Side-chain changes in a minibinder against a PBS lyase HEAT domain protein

The target is a PBS lyase HEAT domain protein repeat-containing protein from Methanomicrobiaceae.

Target sequence: MCKSERIGLLIEGLYGPDKAERAKCIEELVECGKTAVIPLINLLDDDSWVIRYRAAEALGLIGDERALSALTGSLHDEKDHVRYMAAKGLGMFGQKESSISLLPLLRDKNEYVRRITAVSLGNIGVSSSAKAALETAVKIEKDSSALDAMKQALEKIS

Starting binder sequence: MRERVRRLLDRLAARLPARFGGEVADFAESLDEDEDRNPFELLFGFMISLGAEELLEDIVDEEQDYERSQ

Modelled complex:
């Protein structure tokens, strides 16, 4: 559990010029756990995609359900890296409800977003809508890595 | 931008198992041919395809540093 003043300083550190300090700050925010969740949710609206990316990663690692709605919103981010991390984070939560929100990303323009979406659907587990969507996606997927992930996800949920 | 991503690839490849040498060489060649996509995005996806997710932070940091220098 972290005091709000410390969380504020850690967030300020994410904007700094030093790579090692940025990495330390995000690691410590994850260690703060539940007390960092609301501040991290606010960072999902930051102008910097790197900040949005790191907030999505931290929220996925903390795993607090209060972040589910906000991470679901990040699935529509304009930056592919952010969509990737939001989909990964939702897969780590494992909540069945997230399955529906992930399905459109099986048609994302970016192949590694499609790949992580399949992985996350497999981690979340059995859903008739996820099974049907993956079966359709397998038929049209042209990227071999994404296709392999979709087939593996189908094996997991079948 | 492309030359910067090429140098990053060389640095990251040194941290990959040697068995990936052929795939790294093939990717480096393809990087010059794909003028439509951001080379940072290509490298990000390439590392994911190798299962080298621990290297993604380096790519994100390098892209951020590149954007700041523009």
């Amino acid at each position: 559990m972290c005091k709000s003043e410390r969380i504020g300083l850690l967030i300020e550190g994410l904007y700094g010029p030093d790579k090692a300090e940025r990495a330390k700050c995000i690691e410590e925010l994850v260690e703060c756990g539940k007390t960092a969740v609301i501040p991290l949710i606010n960072l999902l609206d930051d102008d910097s995609w790197v900040i949005r990316y790191r907030a999505a990663e931290a929220l996925g690692l903390i795993g607090d359900e209060r972040a589910l709605s906000a991470l679901t919103g990040s699935l529509h981010d304009e930056k592919d890296h952010v969509r990737y991390m939001a989909a990964k984070g939702l897969g780590m939560f494992g909540q069945k409800e997230s399955s529906i929100s992930l399905l459109p990303l099986l048609r994302d323009k970016n192949e590694y977003v499609r790949r992580i979406t399949a992985v996350s659907l497999g981690n979340i587990g059995v859903s008739s809508s996820a099974k049907a969507a993956l079966e359709t996606a397998v038929k049209i997927e042209k990227d071999s890595s994404a296709l392999d992930a979709m087939k593996q996800a189908l094996e997991k949920i079948s | 931008m492309r030359e910067r991503v090429r140098r990053l690839l060389d640095r990251l490849a040194a941290r990959l198992p040697a068995r990936f040498g052929g795939e790294v060489a093939d990717f480096a060649e393809s990087l010059d041919e794909d003028e439509d996509r951001n080379p940072f995005e290509l490298l990000f996806g390439f590392m994911i395809s190798l299962g080298a997710e621990e290297l993604l932070e380096d790519i994100v940091d390098e892209e951020q540093d590149y954007e700041r220098s523009q």

All structures and binding outcomes described here are computed predictions, and none has been measured in an experiment.

1. When p.Phe44Tyr and p.Glu53Ile are introduced into the starting binder, the first baseline, the predicted complex is far weaker. In the baseline, Phe44 on helix 3 lies among the target's Tyr53, His81, Tyr84 and Tyr112. Glu53 on helix 4 makes a hydrogen bond to the target's Tyr84 and a salt bridge with its Lys88. The variant cannot be placed reliably, so its contacts are unknown. An added hydroxyl may fit poorly among the rings, and isoleucine can make neither of the glutamate's polar bonds. Either could account for the loss, and both changes are dropped.

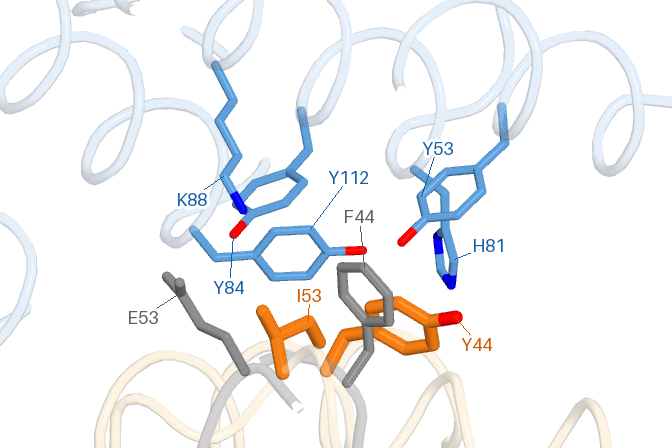
The changes p.Phe44Tyr and p.Glu53Ile are laid onto the baseline pose near the target's Tyr53, His81, Tyr84, Lys88 and Tyr112, with old side chains gray, new ones orange and target residues blue. These views use one predicted model apiece and draw its polar contacts as dashes; some don't hold up in repeat predictions, and the text doesn't count them.

2. The p.Arg37Pro, p.Ile48Val variant is predicted to engage the target less strongly than the baseline does. The binder's loop residue Arg37 forms a salt bridge with the target's Glu111, whereas proline makes no lasting contact. On helix 3, Ile48 rests against the target's Tyr84, Tyr112 and Arg115. Valine, one carbon shorter, reaches only the two tyrosines. Elsewhere, the binder's Glu41 shifts from the target's Asp80 to its Lys79 and His81, and the binder's Arg68 meets the target's Pro17. These gains apparently do not offset the losses, and the baseline stands.

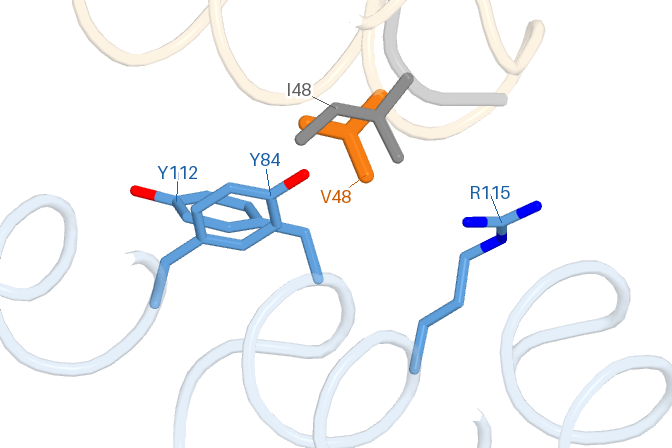
The change p.Ile48Val is shown with the target's Tyr84, Tyr112 and Arg115.

3. Upon p.Arg37Tyr and p.Arg68Met, the complex is expected to form less readily. Tyrosine in the loop loses the salt bridge to the target's Glu111 and finds no stable partner. On helix 4, Arg68 donates a hydrogen bond to the backbone of the target's Tyr15 but also lies near the like charge of its Arg22. Methionine gives up both the bond and the repulsion, and settles against the target's Pro17. The binder's Glu41 and Asp65 gain contacts with the target's Lys79 and Lys19, respectively. The two lost polar bonds plausibly outweigh these gains, and neither change is kept.

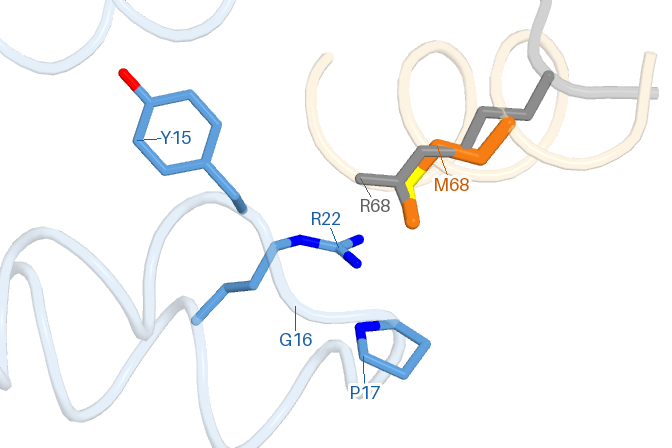
The change p.Arg68Met is shown with the target's Tyr15, Gly16, Pro17 and Arg22.

4. With p.Arg37Val and p.Glu57Gln, the binder's modelled grip on the target loosens greatly. No dependable pose emerges. In the baseline, Glu57 on binder helix 4 pairs with the target's Arg54, although it also sits near the target's own Glu57. Glutamine keeps the shape but removes the charge, while valine cannot reproduce the loop's bridge to the target's Glu111. The loss exceeds those in the earlier variants lacking Arg37, which suggests that the binder needs the charge at position 57, though the partner changes differ. The baseline is retained.

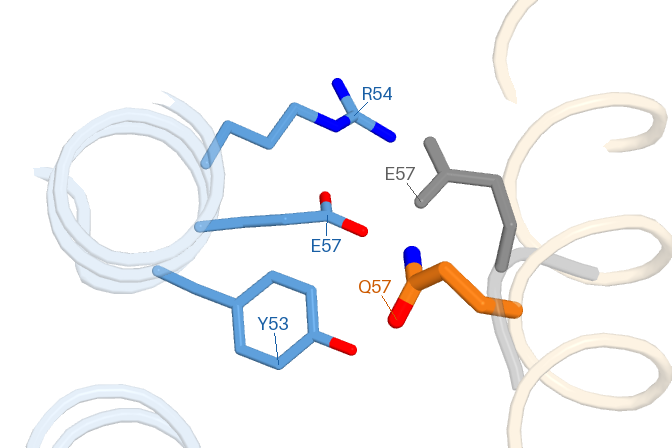
The change p.Glu57Gln is laid onto the baseline pose beside the target's Tyr53, Arg54 and Glu57.

5. Predicted affinity following p.Phe44Ile and p.Ser49Thr turns out much lower. Both positions lie on binder helix 3, where Ser49 only grazes the target's Ser145 and Phe44 sits in the aromatic cluster. The variant's position on the target is too uncertain for contacts to be read. Isoleucine is hydrophobic but lacks a flat ring to lay against tyrosine and histidine, and two new β-branched residues may also strain the helix. Both changes are discarded.

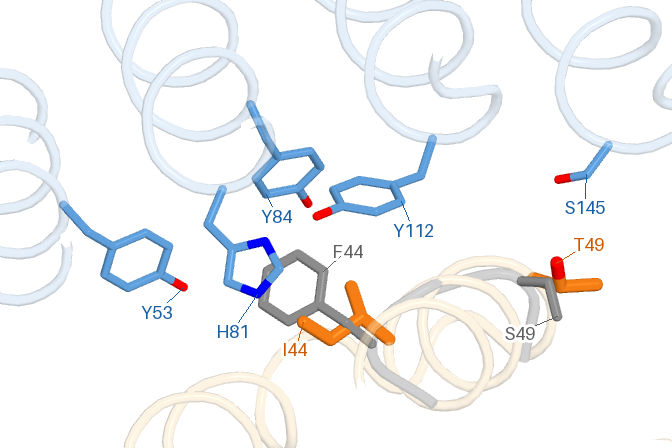
The changes p.Phe44Ile and p.Ser49Thr are shown with the target's Tyr53, His81, Tyr84, Tyr112 and Ser145.

6. When p.Arg37Lys and p.Ile48Gly are introduced, the computed complex is weaker. Lysine preserves the loop's positive charge yet does not hold the target's Glu111, so arginine's reach or forked tip may matter. Glycine gives up all the side-chain packing of Ile48 and makes only a backbone hydrogen bond to the target's Arg115. The backbone of binder Ser49 also bonds to the target's Ser145, and binder Glu41 again meets the target's Lys79 and His81. These additions seem a poor exchange for a salt bridge and a hydrophobic contact. The baseline stays.

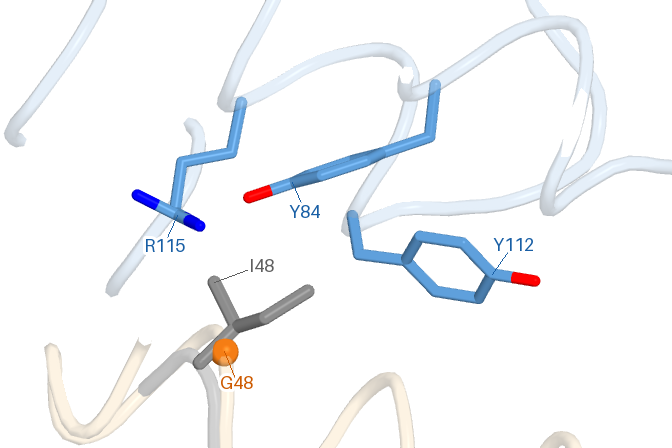
The change p.Ile48Gly is shown with the target's Tyr84, Tyr112 and Arg115.

7. The p.Phe44Leu, p.Asp65Met variant is predicted to engage the target far less strongly than the baseline does. Again there is no trustworthy pose. Asp65 on binder helix 4 has only marginal contact with the target's Arg22, while Phe44 touches four of the target's rings. Tyrosine, isoleucine and leucine at position 44 have now each accompanied a large loss. Each came with a second change, but the simplest inference is that the site favors an aromatic ring with no polar tip. Neither change is carried forward.

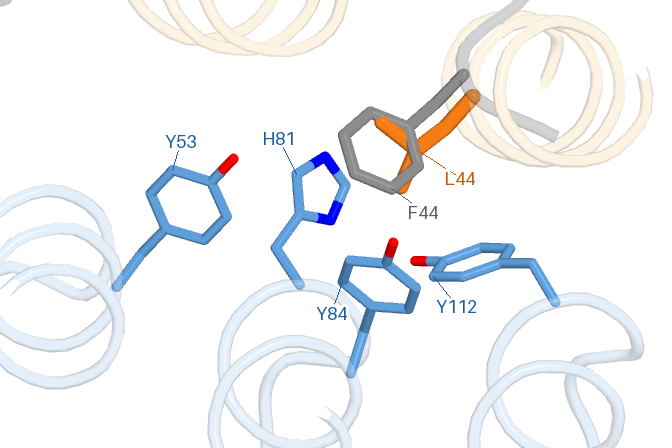
The change p.Phe44Leu is shown with the target's Tyr53, His81, Tyr84 and Tyr112.

8. Upon p.Glu53Asp and p.Asp61Glu, the complex is expected to form about as readily as before. Both changes lie on binder helix 4 and conserve charge. The shorter Asp53 only brushes the target's Tyr84 and Lys88, losing the bonds that glutamate makes. Glu61 does what Asp61 does, lying against the target's Lys19 and bridging to its Arg22 and Arg54. Position 61 thus appears to accept either acid, and the bonds at position 53 may be dispensable, unless the two effects cancel. The baseline is unchanged.

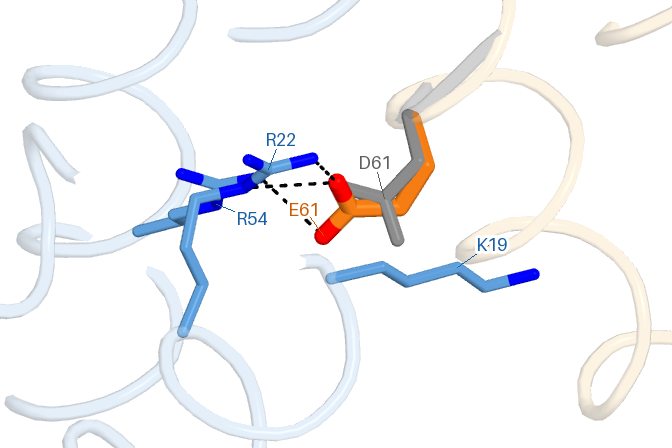
The change p.Asp61Glu is shown with the target's Lys19, Arg22 and Arg54.

9. With p.Gln64Glu and p.Asp65Glu, the modelled grip on the target tightens. On binder helix 4, Gln64 simply rests on the target's Val50. Glu64 keeps that contact, lies against the target's Arg22, and forms salt bridges with both that arginine and Arg54. At position 65, one extra methylene turns a glancing approach to the target's Arg22 into a salt bridge. More negative charge within reach of this basic patch is the likely benefit, though the share of each change is unknown. Both enter the new baseline.

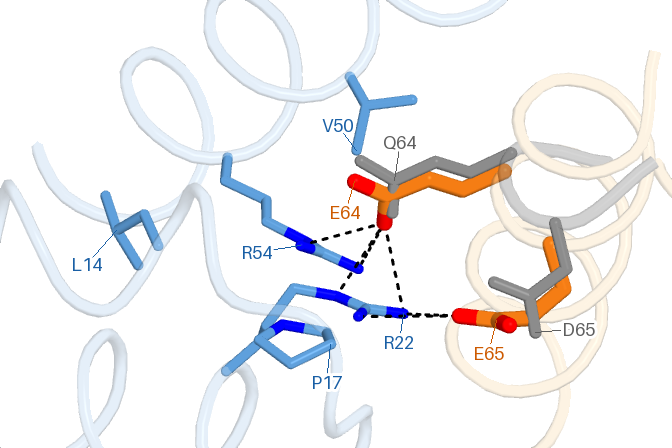
The changes p.Gln64Glu and p.Asp65Glu are shown with the target's Leu14, Pro17, Arg22, Val50 and Arg54.

10. Predicted affinity following p.Ile48Leu and p.Glu65Leu turns out lower. The binder's Leu48 still meets the target's Tyr84 and Tyr112 but, like valine, misses its Arg115. Leu65 loses the bridge to the target's Arg22 and makes no regular contact. The binder's Glu53 and Leu56 also let go of the target's Tyr84, while the two Glu57 residues, one on each chain, move apart. Altered branching at position 48 and lost charge at position 65 may both contribute. Variant 9 remains the baseline.

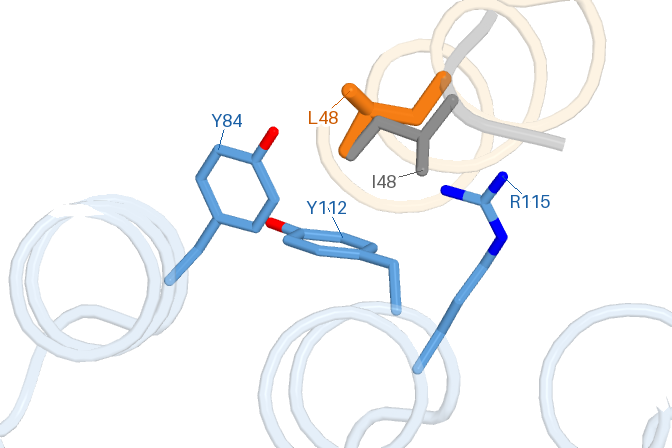
The change p.Ile48Leu is shown with the target's Tyr84, Tyr112 and Arg115.

11. When p.Glu65Tyr and p.Glu67Leu are introduced, the computed complex is much weaker. The binder's Tyr65 finds no lasting partner in place of the bridge to the target's Arg22. Near the end of helix 4, Glu67 accepts a hydrogen bond from the target's Trp49, and leucine, which cannot do so, hardly reaches the ring. An exposed tryptophan might seem to invite a hydrophobic neighbor, but here it appears better served by a polar one. Both changes are set aside.

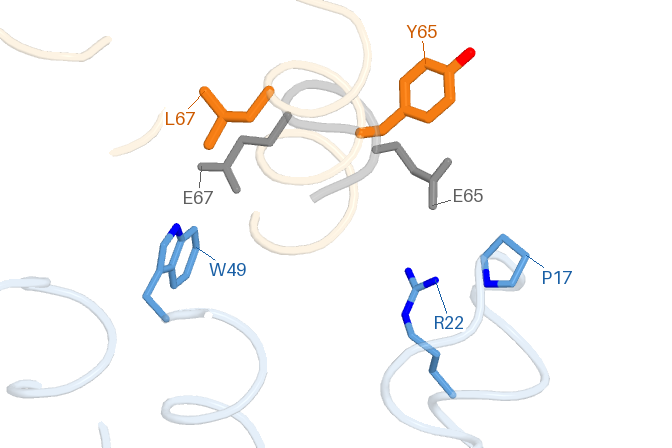
The changes p.Glu67Leu and p.Glu65Tyr are shown with the target's Pro17, Arg22 and Trp49.

12. The p.Leu31Ile, p.Glu41Ser variant is predicted to engage the target more strongly than the baseline does. Position 31 on binder helix 2 makes no consistent target contact with either side chain. On helix 3, Glu41 presses against the target's Asp80, placing two negative charges together. Serine removes that repulsion and forms a hydrogen bond with the same aspartate. This is the more evident explanation, although an effect of Ile31 on the binder's fold cannot be excluded. Both changes join the baseline.

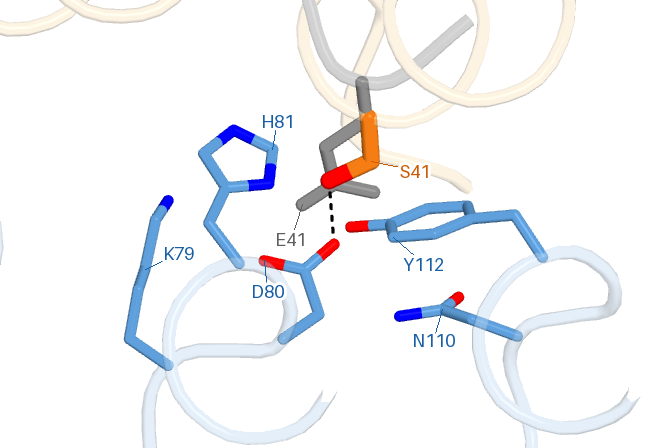
The change p.Glu41Ser is shown with the target's Lys79, Asp80, His81, Asn110 and Tyr112.

13. Upon p.Ala18Glu and p.Gly21Ala, the complex is expected to form about as readily as the baseline complex. Both positions lie on binder helix 2, and neither holds a contact with the target before or after. Alanine generally suits a helix better than glycine, but no advantage shows here. Variant 12 remains the baseline.

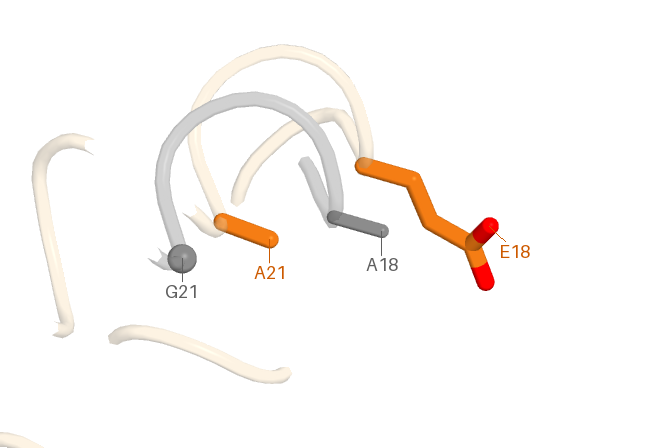
The changes p.Ala18Glu and p.Gly21Ala are shown, with no target residue near enough to draw.

14. With p.Ala18Glu and p.Ser30Glu, the modelled grip neither tightens nor loosens appreciably. Both new glutamates are on binder helix 2 and, like the residues they replace, stay clear of the target. Set beside variant 9, this suggests that negative charge helps only where it can reach a basic partner. Neither change is adopted.

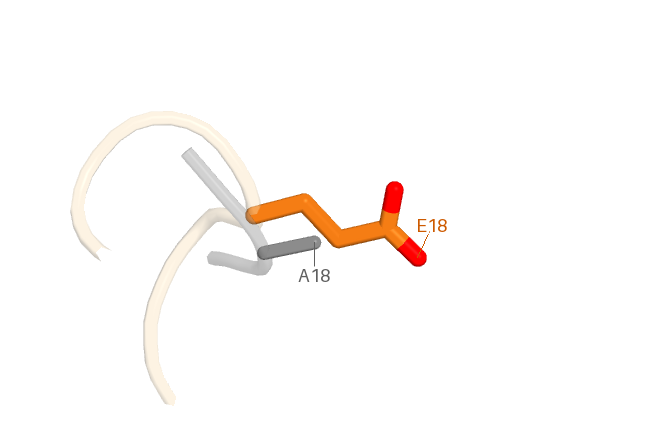
The change p.Ala18Glu is shown, with no target residue within drawing range.

15. Predicted affinity following p.Arg2Lys and p.Asp34Ser turns out essentially unchanged. Position 2 lies on binder helix 1 and position 34 in a loop. The first change conserves a charge and the second removes one, but none of these side chains has a persistent target contact, which fits the neutral result. The baseline holds.

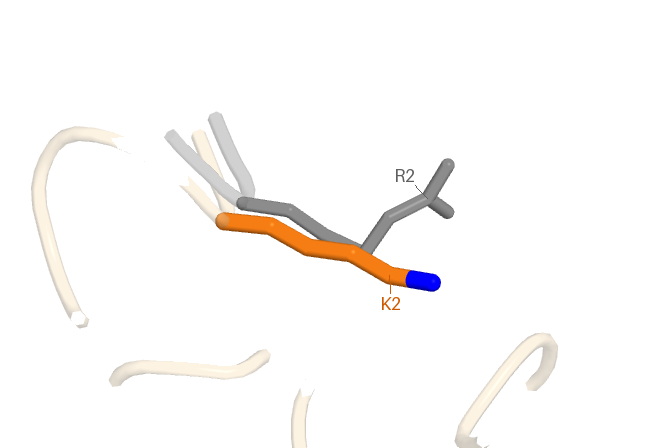
The change p.Arg2Lys is shown, with no target residue close by.

16. When p.Gly45Glu and p.Glu57Phe are introduced, the predicted complex is far weaker. It has no reliable pose. In the baseline, the binder's Glu57 lies against the target's Lys19 and bridges to its Arg22 and Arg54. Phenylalanine cannot make those bridges, and the result echoes that with glutamine. Meanwhile Gly45 on helix 3 skims the target's Glu111 and Tyr112, where a glutamate could add both crowding and repulsion. Either change may be responsible, and both are rejected.

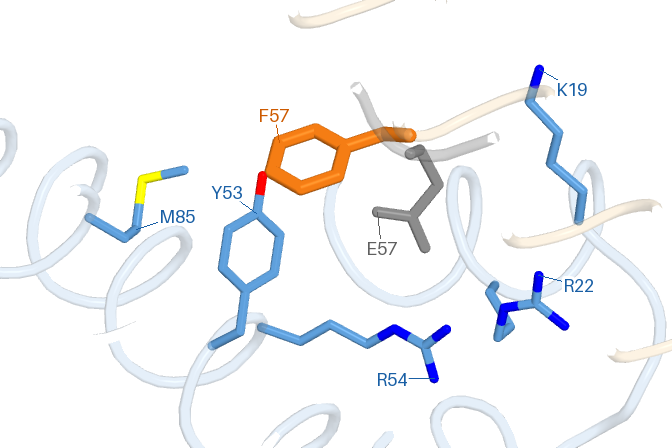
The change p.Glu57Phe is laid onto the baseline pose near the target's Lys19, Arg22, Tyr53, Arg54 and Met85.

17. The p.Asp58His, p.Val60Ala variant is predicted to engage the target less strongly than the baseline does. On binder helix 4, Asp58 lies against the target's Lys19 and forms a salt bridge with it, whereas histidine keeps no contact. Val60 nestles among the target's Trp49, Val50 and Tyr53, and the smaller alanine no longer reaches Val50. The binder's Glu57 also loses its bridge to the target's Arg54, although it escapes the nearby like charge. Fewer ion pairs and thinner packing probably combine, and neither change is retained.

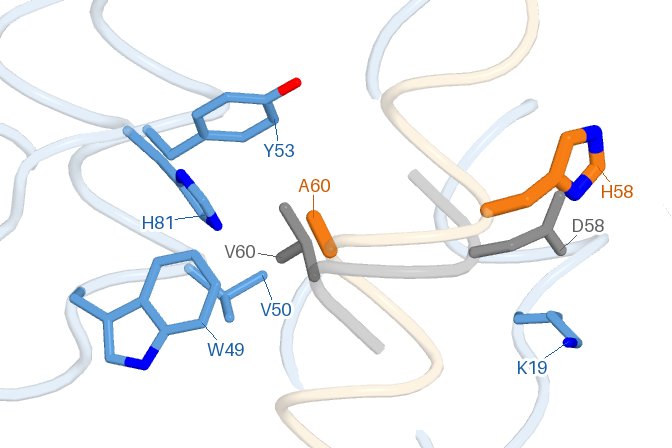
The changes p.Val60Ala and p.Asp58His are shown with the target's Lys19, Trp49, Val50, Tyr53 and His81.

The best design overall is variant 12, which carries p.Leu31Ile, p.Glu41Ser, p.Gln64Glu and p.Asp65Glu. It is predicted to bind far better than the starting binder, and its interface is modelled with confidence.

Final binder sequence: MRERVRRLLDRLAARLPARFGGEVADFAESIDEDEDRNPFSLLFGFMISLGAEELLEDIVDEEEEYERSQ

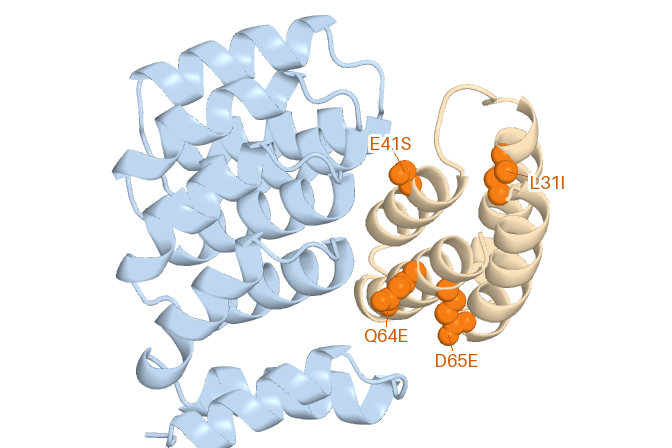
The whole final complex is shown with the target pale blue, the binder pale orange and the side chains that differ from the start as orange spheres.

Because every variant pairs two changes, the preferences of single positions remain inferences. The predictions favor a hydrophobic center, with binder Phe44 among the target's Tyr53, His81, Tyr84 and Tyr112, and binder Ile48 spanning the target's Tyr84, Tyr112 and Arg115. The binder's Val60 extends this surface to the target's Trp49, Val50 and Tyr53.

Facing the target's Lys19, Arg22 and Arg54, the predictions favor acids on helix 4: Glu57, Asp58, and either aspartate or glutamate at position 61. Glutamates at binder positions 64 and 65 are also favored, with less certainty about why, since their salt bridges in variant 9 do not persist in the final model. At the edges, the preferred binder residues are Arg37 for the target's Glu111, Glu67 for its Trp49, and a small hydrogen-bond donor such as Ser41 for its Asp80.

The predictions argue against replacing the binder's Phe44, shortening or reshaping its Ile48, neutralizing the acids that face the basic patch, or setting a carboxylate against the target's Asp80. Changes confined to positions away from the interface bring no predicted gain.